# Side-chain changes in a minibinder against YdaF

The target was the putative ribosomal N-acetyltransferase YdaF from Bacteroidota.

Target sequence: MNSIENFQELETNRLRLRRLEEIDWPMILYLRSDKEVNKYVNRQSAETKEKALAFITKTNNDINNGQLYQWCISLKNSPAMIGNICLWNFSQDRKTAEMGYDLSPEFQGQGIMNEAVKAVLNFGFIQLELDLIEAFTSKRNESSKKLLLRNNFKWNGSRNDPDDPDNLIYEIYKENYRCKP

Starting minibinder sequence: GLTEFEEAFRSVTRSYFGSKYRLFILEVTGDPNDKDEIAFLRELVERLKAIHDAFIKAIEESGVISVSEVF

Predicted starting complex, target first:
């Protein structure tokens, strides 16, 4: 039995955070395969159109099953996907989740991901009633570290990612989160 | 000034990655009618990459503007 009533599309001043659609497959393929986009990620880039379409289908099924909250990022005046942001890897009590994000390099440098992060943090803490949101990022990814710090995440130096020694674990607790007016 | 440098970097970054994405889509699609555009974009992307790399080097050497502010 699957509940979809907790998933909501979100809006900001410039952005729509919407459900992934089949039309998004080219940007998904690009973001998962481009070497410059993936320079801090150690994975094979044998992606295909068929895998991108399958990813969209699986992602939407996982959203419908309450396993994942993933948004396609677009500008309000354009349907085109430019990135994505998600809450996933929920704890068993569903009070902790992990945030992940990607943005096409073409759209970087405009505060877009900062705007999306603020919307998702609000959703996670207020609507999902999370206590803790985590983010894993490479110690070499200075822009991601700055984005997380700007949004009040704190690095937890006593935790290590067993799957990737280059990753740092950033945390934000609900009591340290503030809604902006 | 610094504002002009930041605007130029953003413009070059947008052009480079926008052209790179366009080229990627045309190559994946494989439409024979796109052959001339693909050839043009391959040359354009190569030139834009050189300019973008020069900006990245200047930023890293100066410490004034971090690449991390691109998010």
């Amino acid at each position: 039995m699957n509940s979809i009533e907790n998933f909501q599309e979100l809006e900001t001043n410039r952005l729509r955070l919407r459900r992934l659609e089949e039309i998004d497959w080219p940007m998904i393929l690009y973001l998962r395969s481009d070497k410059e986009v993936n320079k801090y990620v150690n994975r094979q880039s044998a992606e295909t159109k068929e895998k991108a379409l399958a990813f969209i289908t699986k992602t939407n099924n996982d959203i419908n099953n309450g396993q994942l909250y993933q948004w396609c990022i677009s500008l309000k005046n354009s349907p085109a996907m430019i990135g994505n942001i998600c809450l996933w890897n929920f704890s068993q009590d569903r009070k902790t989740a992990e945030m992940g994000y990607d943005l096409s390099p073409e759209f970087q440098g405009q505060g877009i991901m900062n705007e999306a992060v603020k919307a998702v943090l609000n959703f996670g803490f207020i609507q999902l009633e999370l206590d803790l949101i985590e983010a894993f990022t490479s110690k070499r990814n200075e822009s991601s570290k700055k984005l997380l710090l700007r949004n009040n995440f704190k690095w937890n130096g006593s935790r290590n990612d067993p799957d990737d020694p280059d990753n740092l674990i950033y945390e934000i607790y609900k009591e340290n989160y503030r809604c902006k007016p | 000034g610094l504002t002009e440098f930041e605007e130029a970097f953003r413009s070059v970054t947008r052009s480079y990655f926008g052209s790179k994405y366009r080229l990627f889509i045309l190559e994946v699609t494989g439409d024979p009618n796109d052959k001339d555009e693909i050839a043009f974009l391959r040359e354009l992307v190569e030139r834009l990459k050189a300019i973008h790399d020069a900006f990245i080097k200047a930023i890293e050497e100066s410490g004034v503007i971090s690449v991390s502010e691109v998010f």

All structures and effects on binding were predicted by computer rather than measured.

## 1. Thr13→His

The first candidate carried Thr13→His in the binder's first helix. The starting design could not be placed reliably on the target, so the threonine's partners were unknown.

Predicted binding was much stronger, and this candidate became the baseline. His13 hydrogen-bonded to target Gln108 and the backbone of Pro105. With two ring nitrogens available for such bonds, it probably helped anchor the helix.

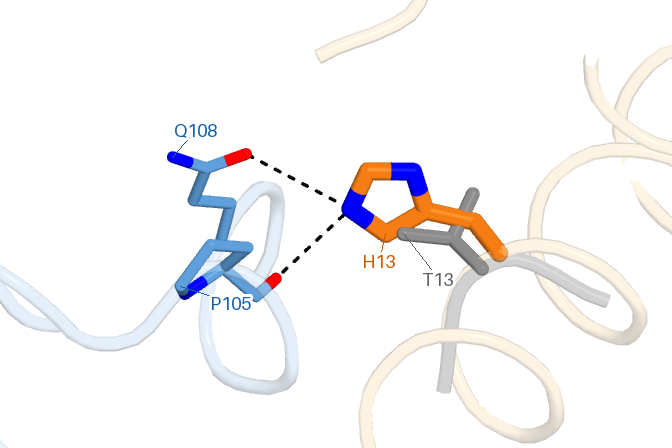
Thr13→His beside target Pro105 and Gln108, with the old side chain gray, the new one orange and target residues blue. Throughout, dashed lines are the polar contacts of just the one model drawn; the text counts only contacts that most of the models share.

## 2. His13→Arg

His13→Arg put a longer, positive side chain in place of the ring bonded to target Pro105 and Gln108.

The change was predicted to weaken binding greatly, so histidine stayed. Arginine bonded to Gln108 but not Pro105, a loss that apparently outweighed a new contact between binder Val28 and target Leu29.

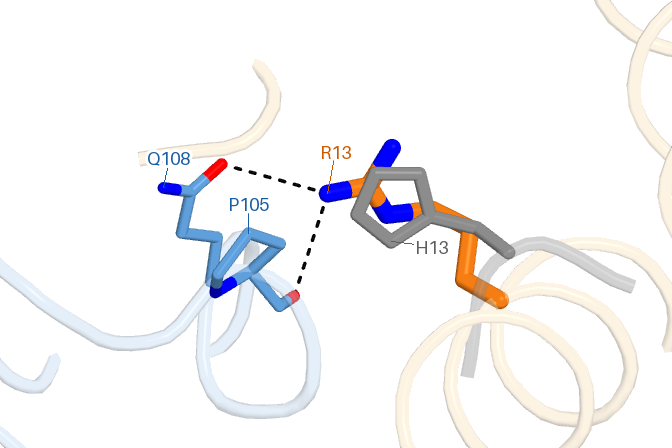
His13→Arg beside target Pro105 and Gln108.

## 3. Phe24→Trp

Phe24→Trp enlarged a first-helix ring that rested against target Leu29 and Tyr30.

Predicted binding was much weaker, and the change was dropped. Tryptophan kept both partners and reached target Pro26, while binder Glu69 met target Lys146. However, binder Tyr21 lost its hydrogen bond to the backbone of target Met27, suggesting that the extra bulk disturbed a neighbour's fit.

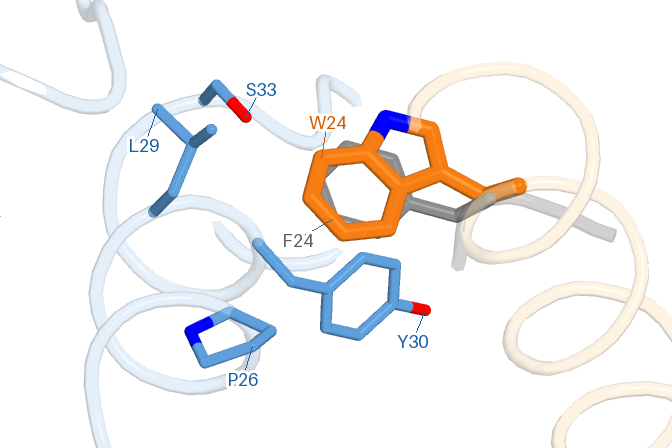
Phe24→Trp with target Pro26, Leu29, Tyr30 and Ser33.

## 4. His13→Lys and Ala50→Pro

His13→Lys replaced the partner of target Pro105 and Gln108, while Ala50→Pro altered a second-helix residue with no lasting target contact.

The pair was predicted to diminish binding sharply and was set aside. The binder no longer had a reliable placement. Lysine may have failed to reproduce histidine's bonds, or proline may have disrupted its helix; the two effects could not be separated.

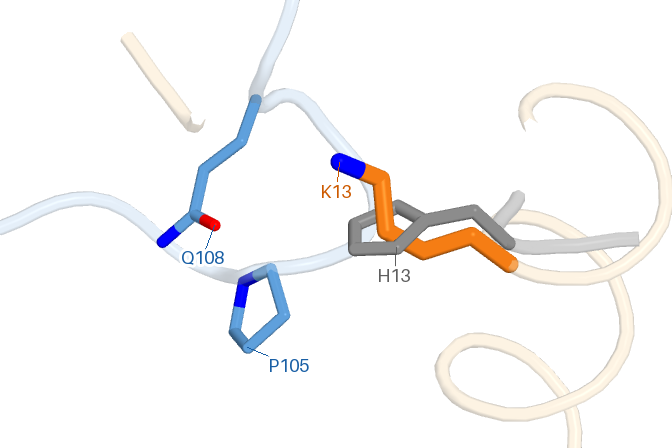
His13→Lys beside target Pro105 and Gln108.

## 5. Phe24→Tyr

Phe24→Tyr added a hydroxyl to the binder ring lying against target Leu29 and Tyr30.

Phenylalanine was retained, because predicted binding was far weaker. Tyrosine preserved both contacts and added a hydrogen bond to target Ser33, so the contacts did not explain the result. Perhaps removing water from the hydroxyl cost more than the bond repaid.

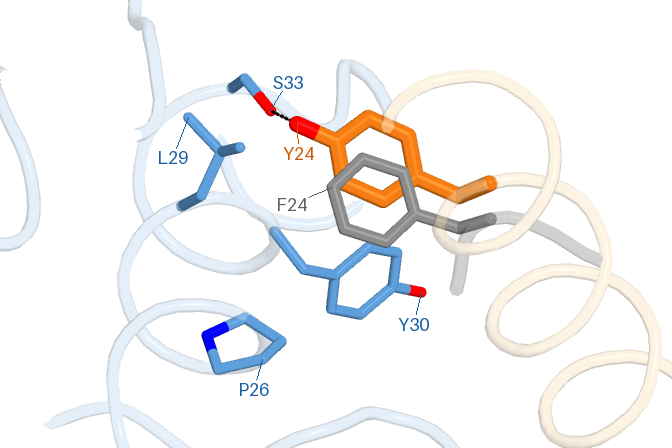
Phe24→Tyr with target Pro26, Leu29, Tyr30 and Ser33.

## 6. Phe71→Leu

Phe71→Leu changed the last residue of the binder's tail loop, which sat against target Gln108 and Gly109.

This was predicted to strengthen binding, and Leu71 joined the baseline. Leucine only grazed those residues, so added contact did not account for the gain. A smaller hydrophobic side chain may have been easier to accommodate.

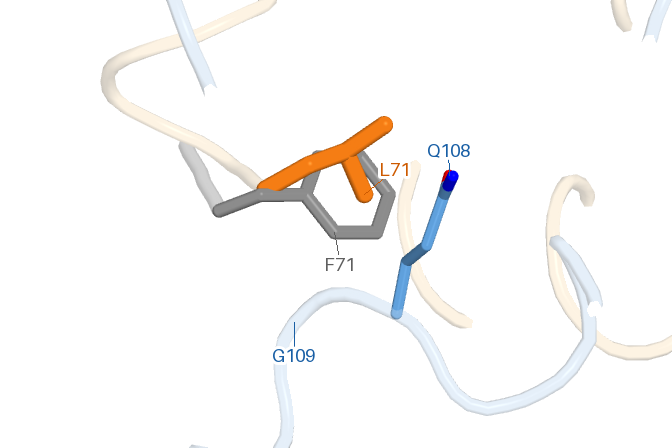
Phe71→Leu beside target Gln108 and Gly109.

## 7. Leu71→Asp

Leu71→Asp placed a negative side chain where leucine had brushed target Gln108 and Gly109.

Predicted binding became much weaker, and leucine stayed. The binder shifted, leaving Asp71 in faint contact with target Tyr101, Leu103, Met113 and Leu147, largely nonpolar company that probably suited a charge poorly. Binder Ser68 also lost its packing against target Glu142 and Lys146, and binder Glu69 lost its salt bridge to that lysine.

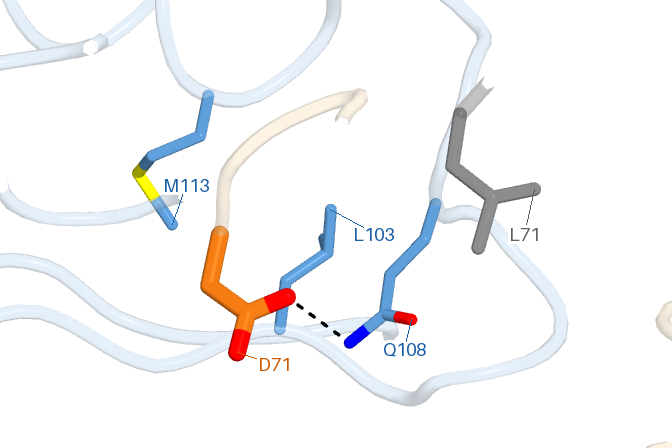
Leu71→Asp with target Leu103, Gln108 and Met113, the old binder overlaid on the new pose.

## 8. Phe17→Val and Gly18→His

This candidate combined Phe17→Val and Gly18→His in the first helix. Phe17 had nestled against target Glu36, Pro105 and Glu106, while Gly18 just reached Glu106.

Together they were predicted to weaken binding severely, and neither was kept. No dependable bound arrangement emerged. Valine may have been too small to replace the ring, or histidine too large for glycine's space.

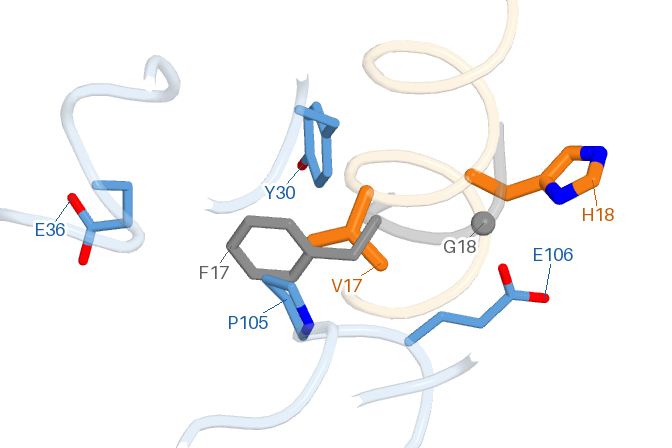
Phe17→Val and Gly18→His with target Tyr30, Glu36, Pro105 and Glu106.

## 9. Lys20→Tyr and Tyr21→His

Lys20→Tyr and Tyr21→His lay one helical turn further along. Lys20 had formed salt bridges with target Asp34 and Glu36. Tyr21 had leaned on target Met27 and Tyr30 and hydrogen-bonded to the Met27 backbone.

Predicted binding was far weaker, leaving the baseline as it was. The binder's position became uncertain, plausibly through loss of the positive charge, the tyrosine's reach, or both.

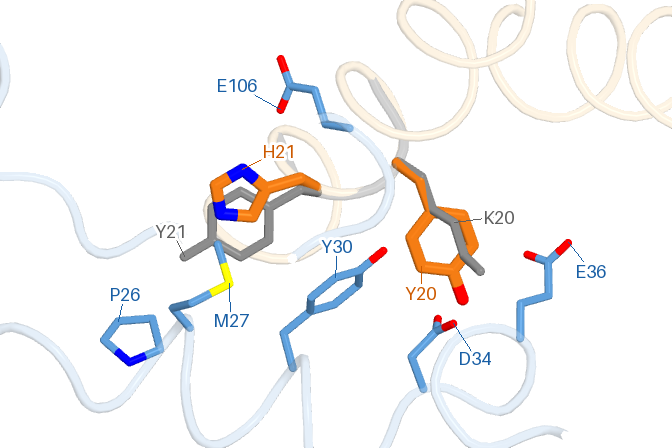
Lys20→Tyr and Tyr21→His, overlaid on the earlier design's pose, with target Pro26, Met27, Tyr30, Asp34, Glu36 and Glu106.

## 10. Lys20→Arg

Lys20→Arg reshaped the positive side chain that bridged target Asp34 and Glu36.

Predicted binding was essentially unchanged, and lysine remained. Arginine kept the salt bridge to Asp34 and lay against Glu36, suggesting that this acidic patch accepted either positive residue.

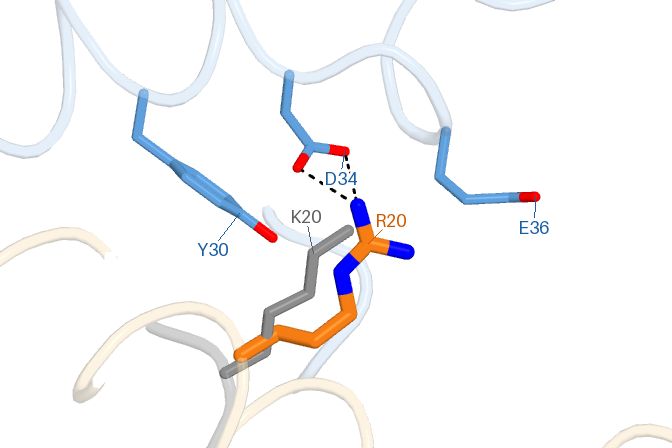
Lys20→Arg with target Tyr30, Asp34 and Glu36.

## 11. Asp34→Ala and Glu69→Asp

Two binder loop changes came together, Asp34→Ala and Glu69→Asp. The binder's Asp34 had no persistent target contact, whereas Glu69 formed a salt bridge with target Lys146.

The combination was predicted to boost binding, and both changes entered the baseline. Ala34 also lacked a steady partner, and Asp69 kept the bridge. The shorter acid may have held it with less flexibility, but neither change could be credited alone.

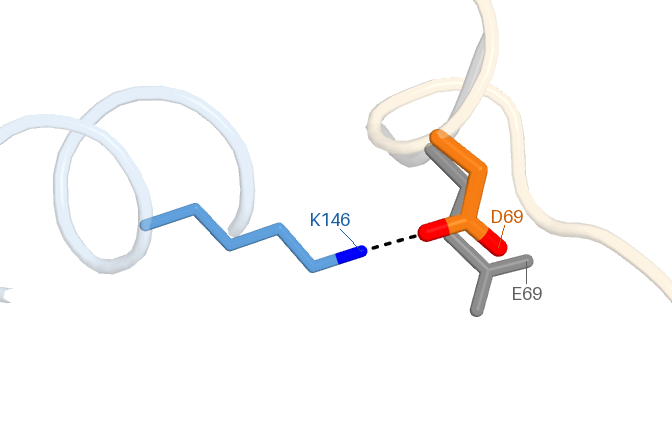
Glu69→Asp beside target Lys146.

## 12. Leu71→Asp

Leu71→Asp was tried on the updated baseline, in which leucine rested on target Gly109.

Predicted binding was weaker, so Leu71 was retained. Asp71 made backbone-to-backbone hydrogen bonds with target Gln110 and Gly111, contacted Gly111 and Asn114, and formed a salt bridge with Arg150. Binder Val70 also met target Ser143. Losses elsewhere probably outweighed these gains: binder His13 gave up its bond to target Gln108, and binder Ser68 its contact with target Glu142 and bond to Lys146.

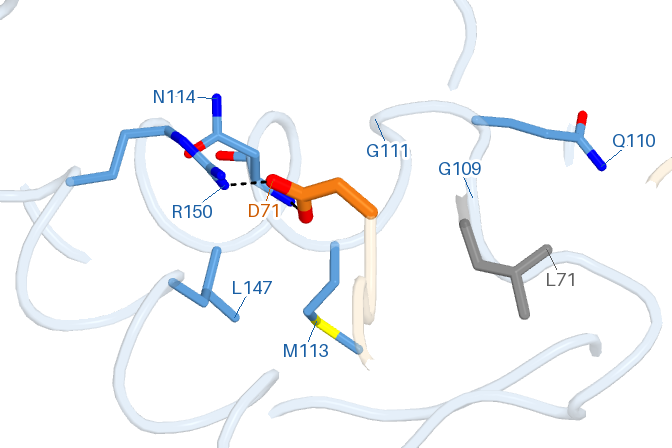
Leu71→Asp with target Gly109, Gln110, Gly111, Met113, Asn114, Leu147 and Arg150, the old binder overlaid on the new pose.

## 13. Tyr16→Asn and Val28→Glu

In the first helix, Tyr16→Asn replaced a residue that lay against target Glu36 and hydrogen-bonded to it. Val28→Glu replaced one touching target Trp25.

The changes were predicted to diminish binding greatly and were discarded. Asn16 had no consistent target contact, Glu28 met target Leu29, and binder Lys20 lost its bridge to target Glu36. Asparagine was probably too short, although placing a charge among hydrophobic residues could also have contributed.

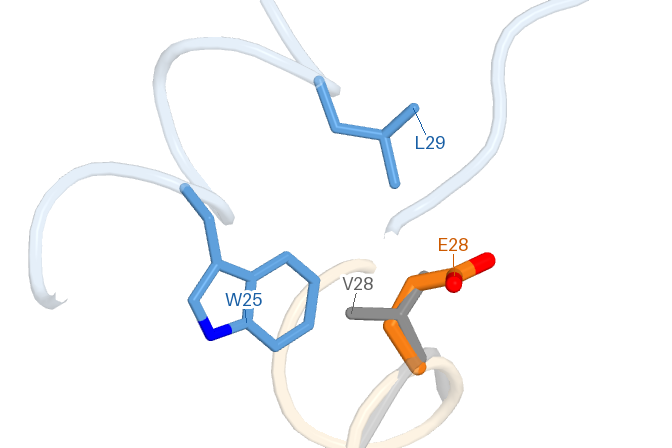
Val28→Glu beside target Trp25 and Leu29.

## 14. Tyr21→Phe and Phe24→Tyr

Tyr21→Phe removed the hydroxyl from a binder residue that touched target Met27 and Tyr30 and bonded to the Met27 backbone. Phe24→Tyr added one beside target Leu29 and Tyr30.

The pair was predicted to weaken binding, and the baseline stood. Both rings kept their packing, but the Met27 bond disappeared while Tyr24 bonded to target Ser33. Tyr24 had been unfavorable alone, so the effect of Phe21 remained unclear.

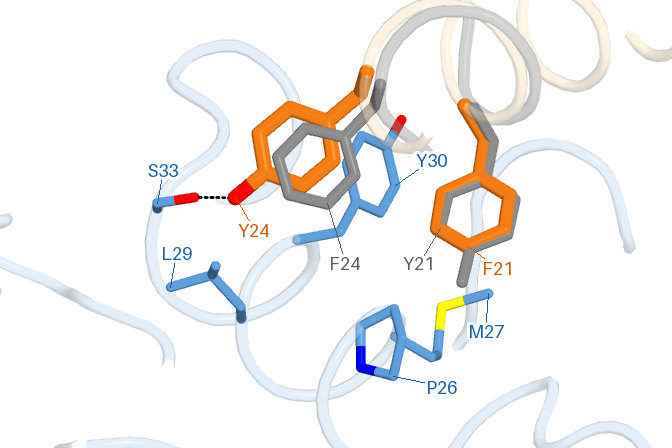
Tyr21→Phe and Phe24→Tyr with target Pro26, Met27, Leu29, Tyr30 and Ser33.

## 15. Val28→Met

Val28→Met lengthened the binder's hydrophobic side chain against target Trp25.

Predicted binding stayed about level, and valine was kept. Methionine reached both Trp25 and Pro26 of the target, but the cost of ordering a flexible chain may have offset the extra contact.

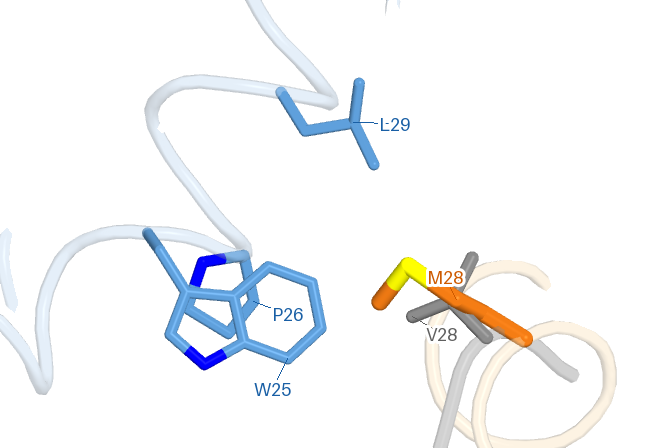
Val28→Met with target Trp25, Pro26 and Leu29.

## 16. Asp69→Ser and Leu71→Glu

Asp69→Ser and Leu71→Glu moved a negative charge to the tip of the tail. Asp69 had paired with target Lys146, and Leu71 had touched target Gly109.

Predicted binding was much weaker, and neither change was adopted. The binder shifted: Ser69 made backbone hydrogen bonds to target Gln108 and Ser143, while Glu71 formed a backbone bond with target Gly111 and a salt bridge with Arg150. Binder Arg10 bonded to the backbone of target Gly109, and binder Val70 met target Tyr101 and Ser144.

These gains apparently could not offset losing the Lys146 bridge, binder His13's bond to target Gln108, and the packing of binder Tyr16 and Ser68 against target Glu36 and Glu142, respectively.

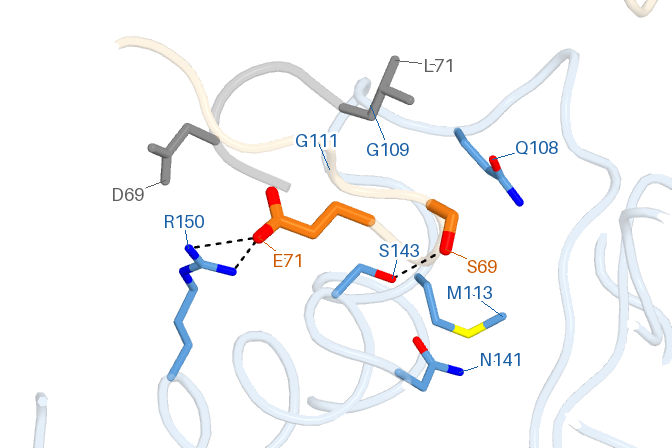
Asp69→Ser and Leu71→Glu with target Gln108, Gly109, Gly111, Met113, Asn141, Ser143 and Arg150, the old binder overlaid on the new pose.

## The final design and what the predictions favored

Candidate 11 was the best overall, carrying Thr13→His, Asp34→Ala, Glu69→Asp and Phe71→Leu. Its interface was modelled with confidence, and its predicted binding was far stronger than the starting design's.

Final sequence: GLTEFEEAFRSVHRSYFGSKYRLFILEVTGDPNAKDEIAFLRELVERLKAIHDAFIKAIEESGVISVSDVL

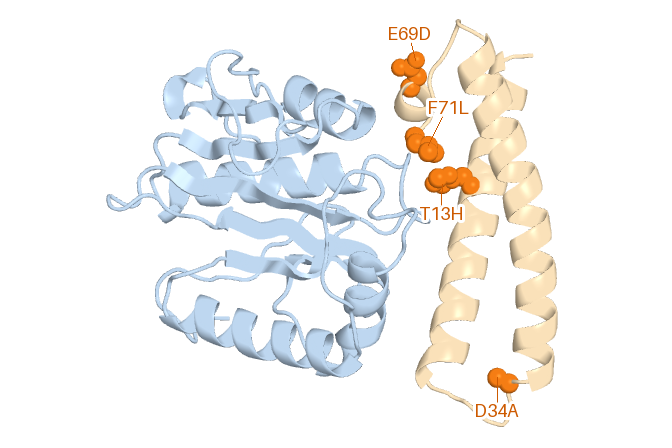
The final complex, with the target pale blue, the binder pale orange and side chains that differ from the start shown as orange spheres.

The binder's first helix carried most of the interface. The predictions favored histidine at position 13, bonded to target Pro105 and Gln108, and lysine or arginine at 20, facing target Asp34 and Glu36. They also favored keeping the binder's aromatic Tyr16, Phe17 and Tyr21, although these were changed only in combinations. Position 24 preferred phenylalanine to tyrosine or tryptophan. Binder Ile25 and Val28 covered target Pro26 and Trp25, with hydrophobic methionine tolerated at 28.

In the tail, the favored arrangement gathered Ser66, Ser68 and an acid at 69 around target Lys146, and ended in leucine. The predictions argued against acids at 71, extra bulk or polarity at 24, and new contacts gained at the expense of those made by His13 and the tail.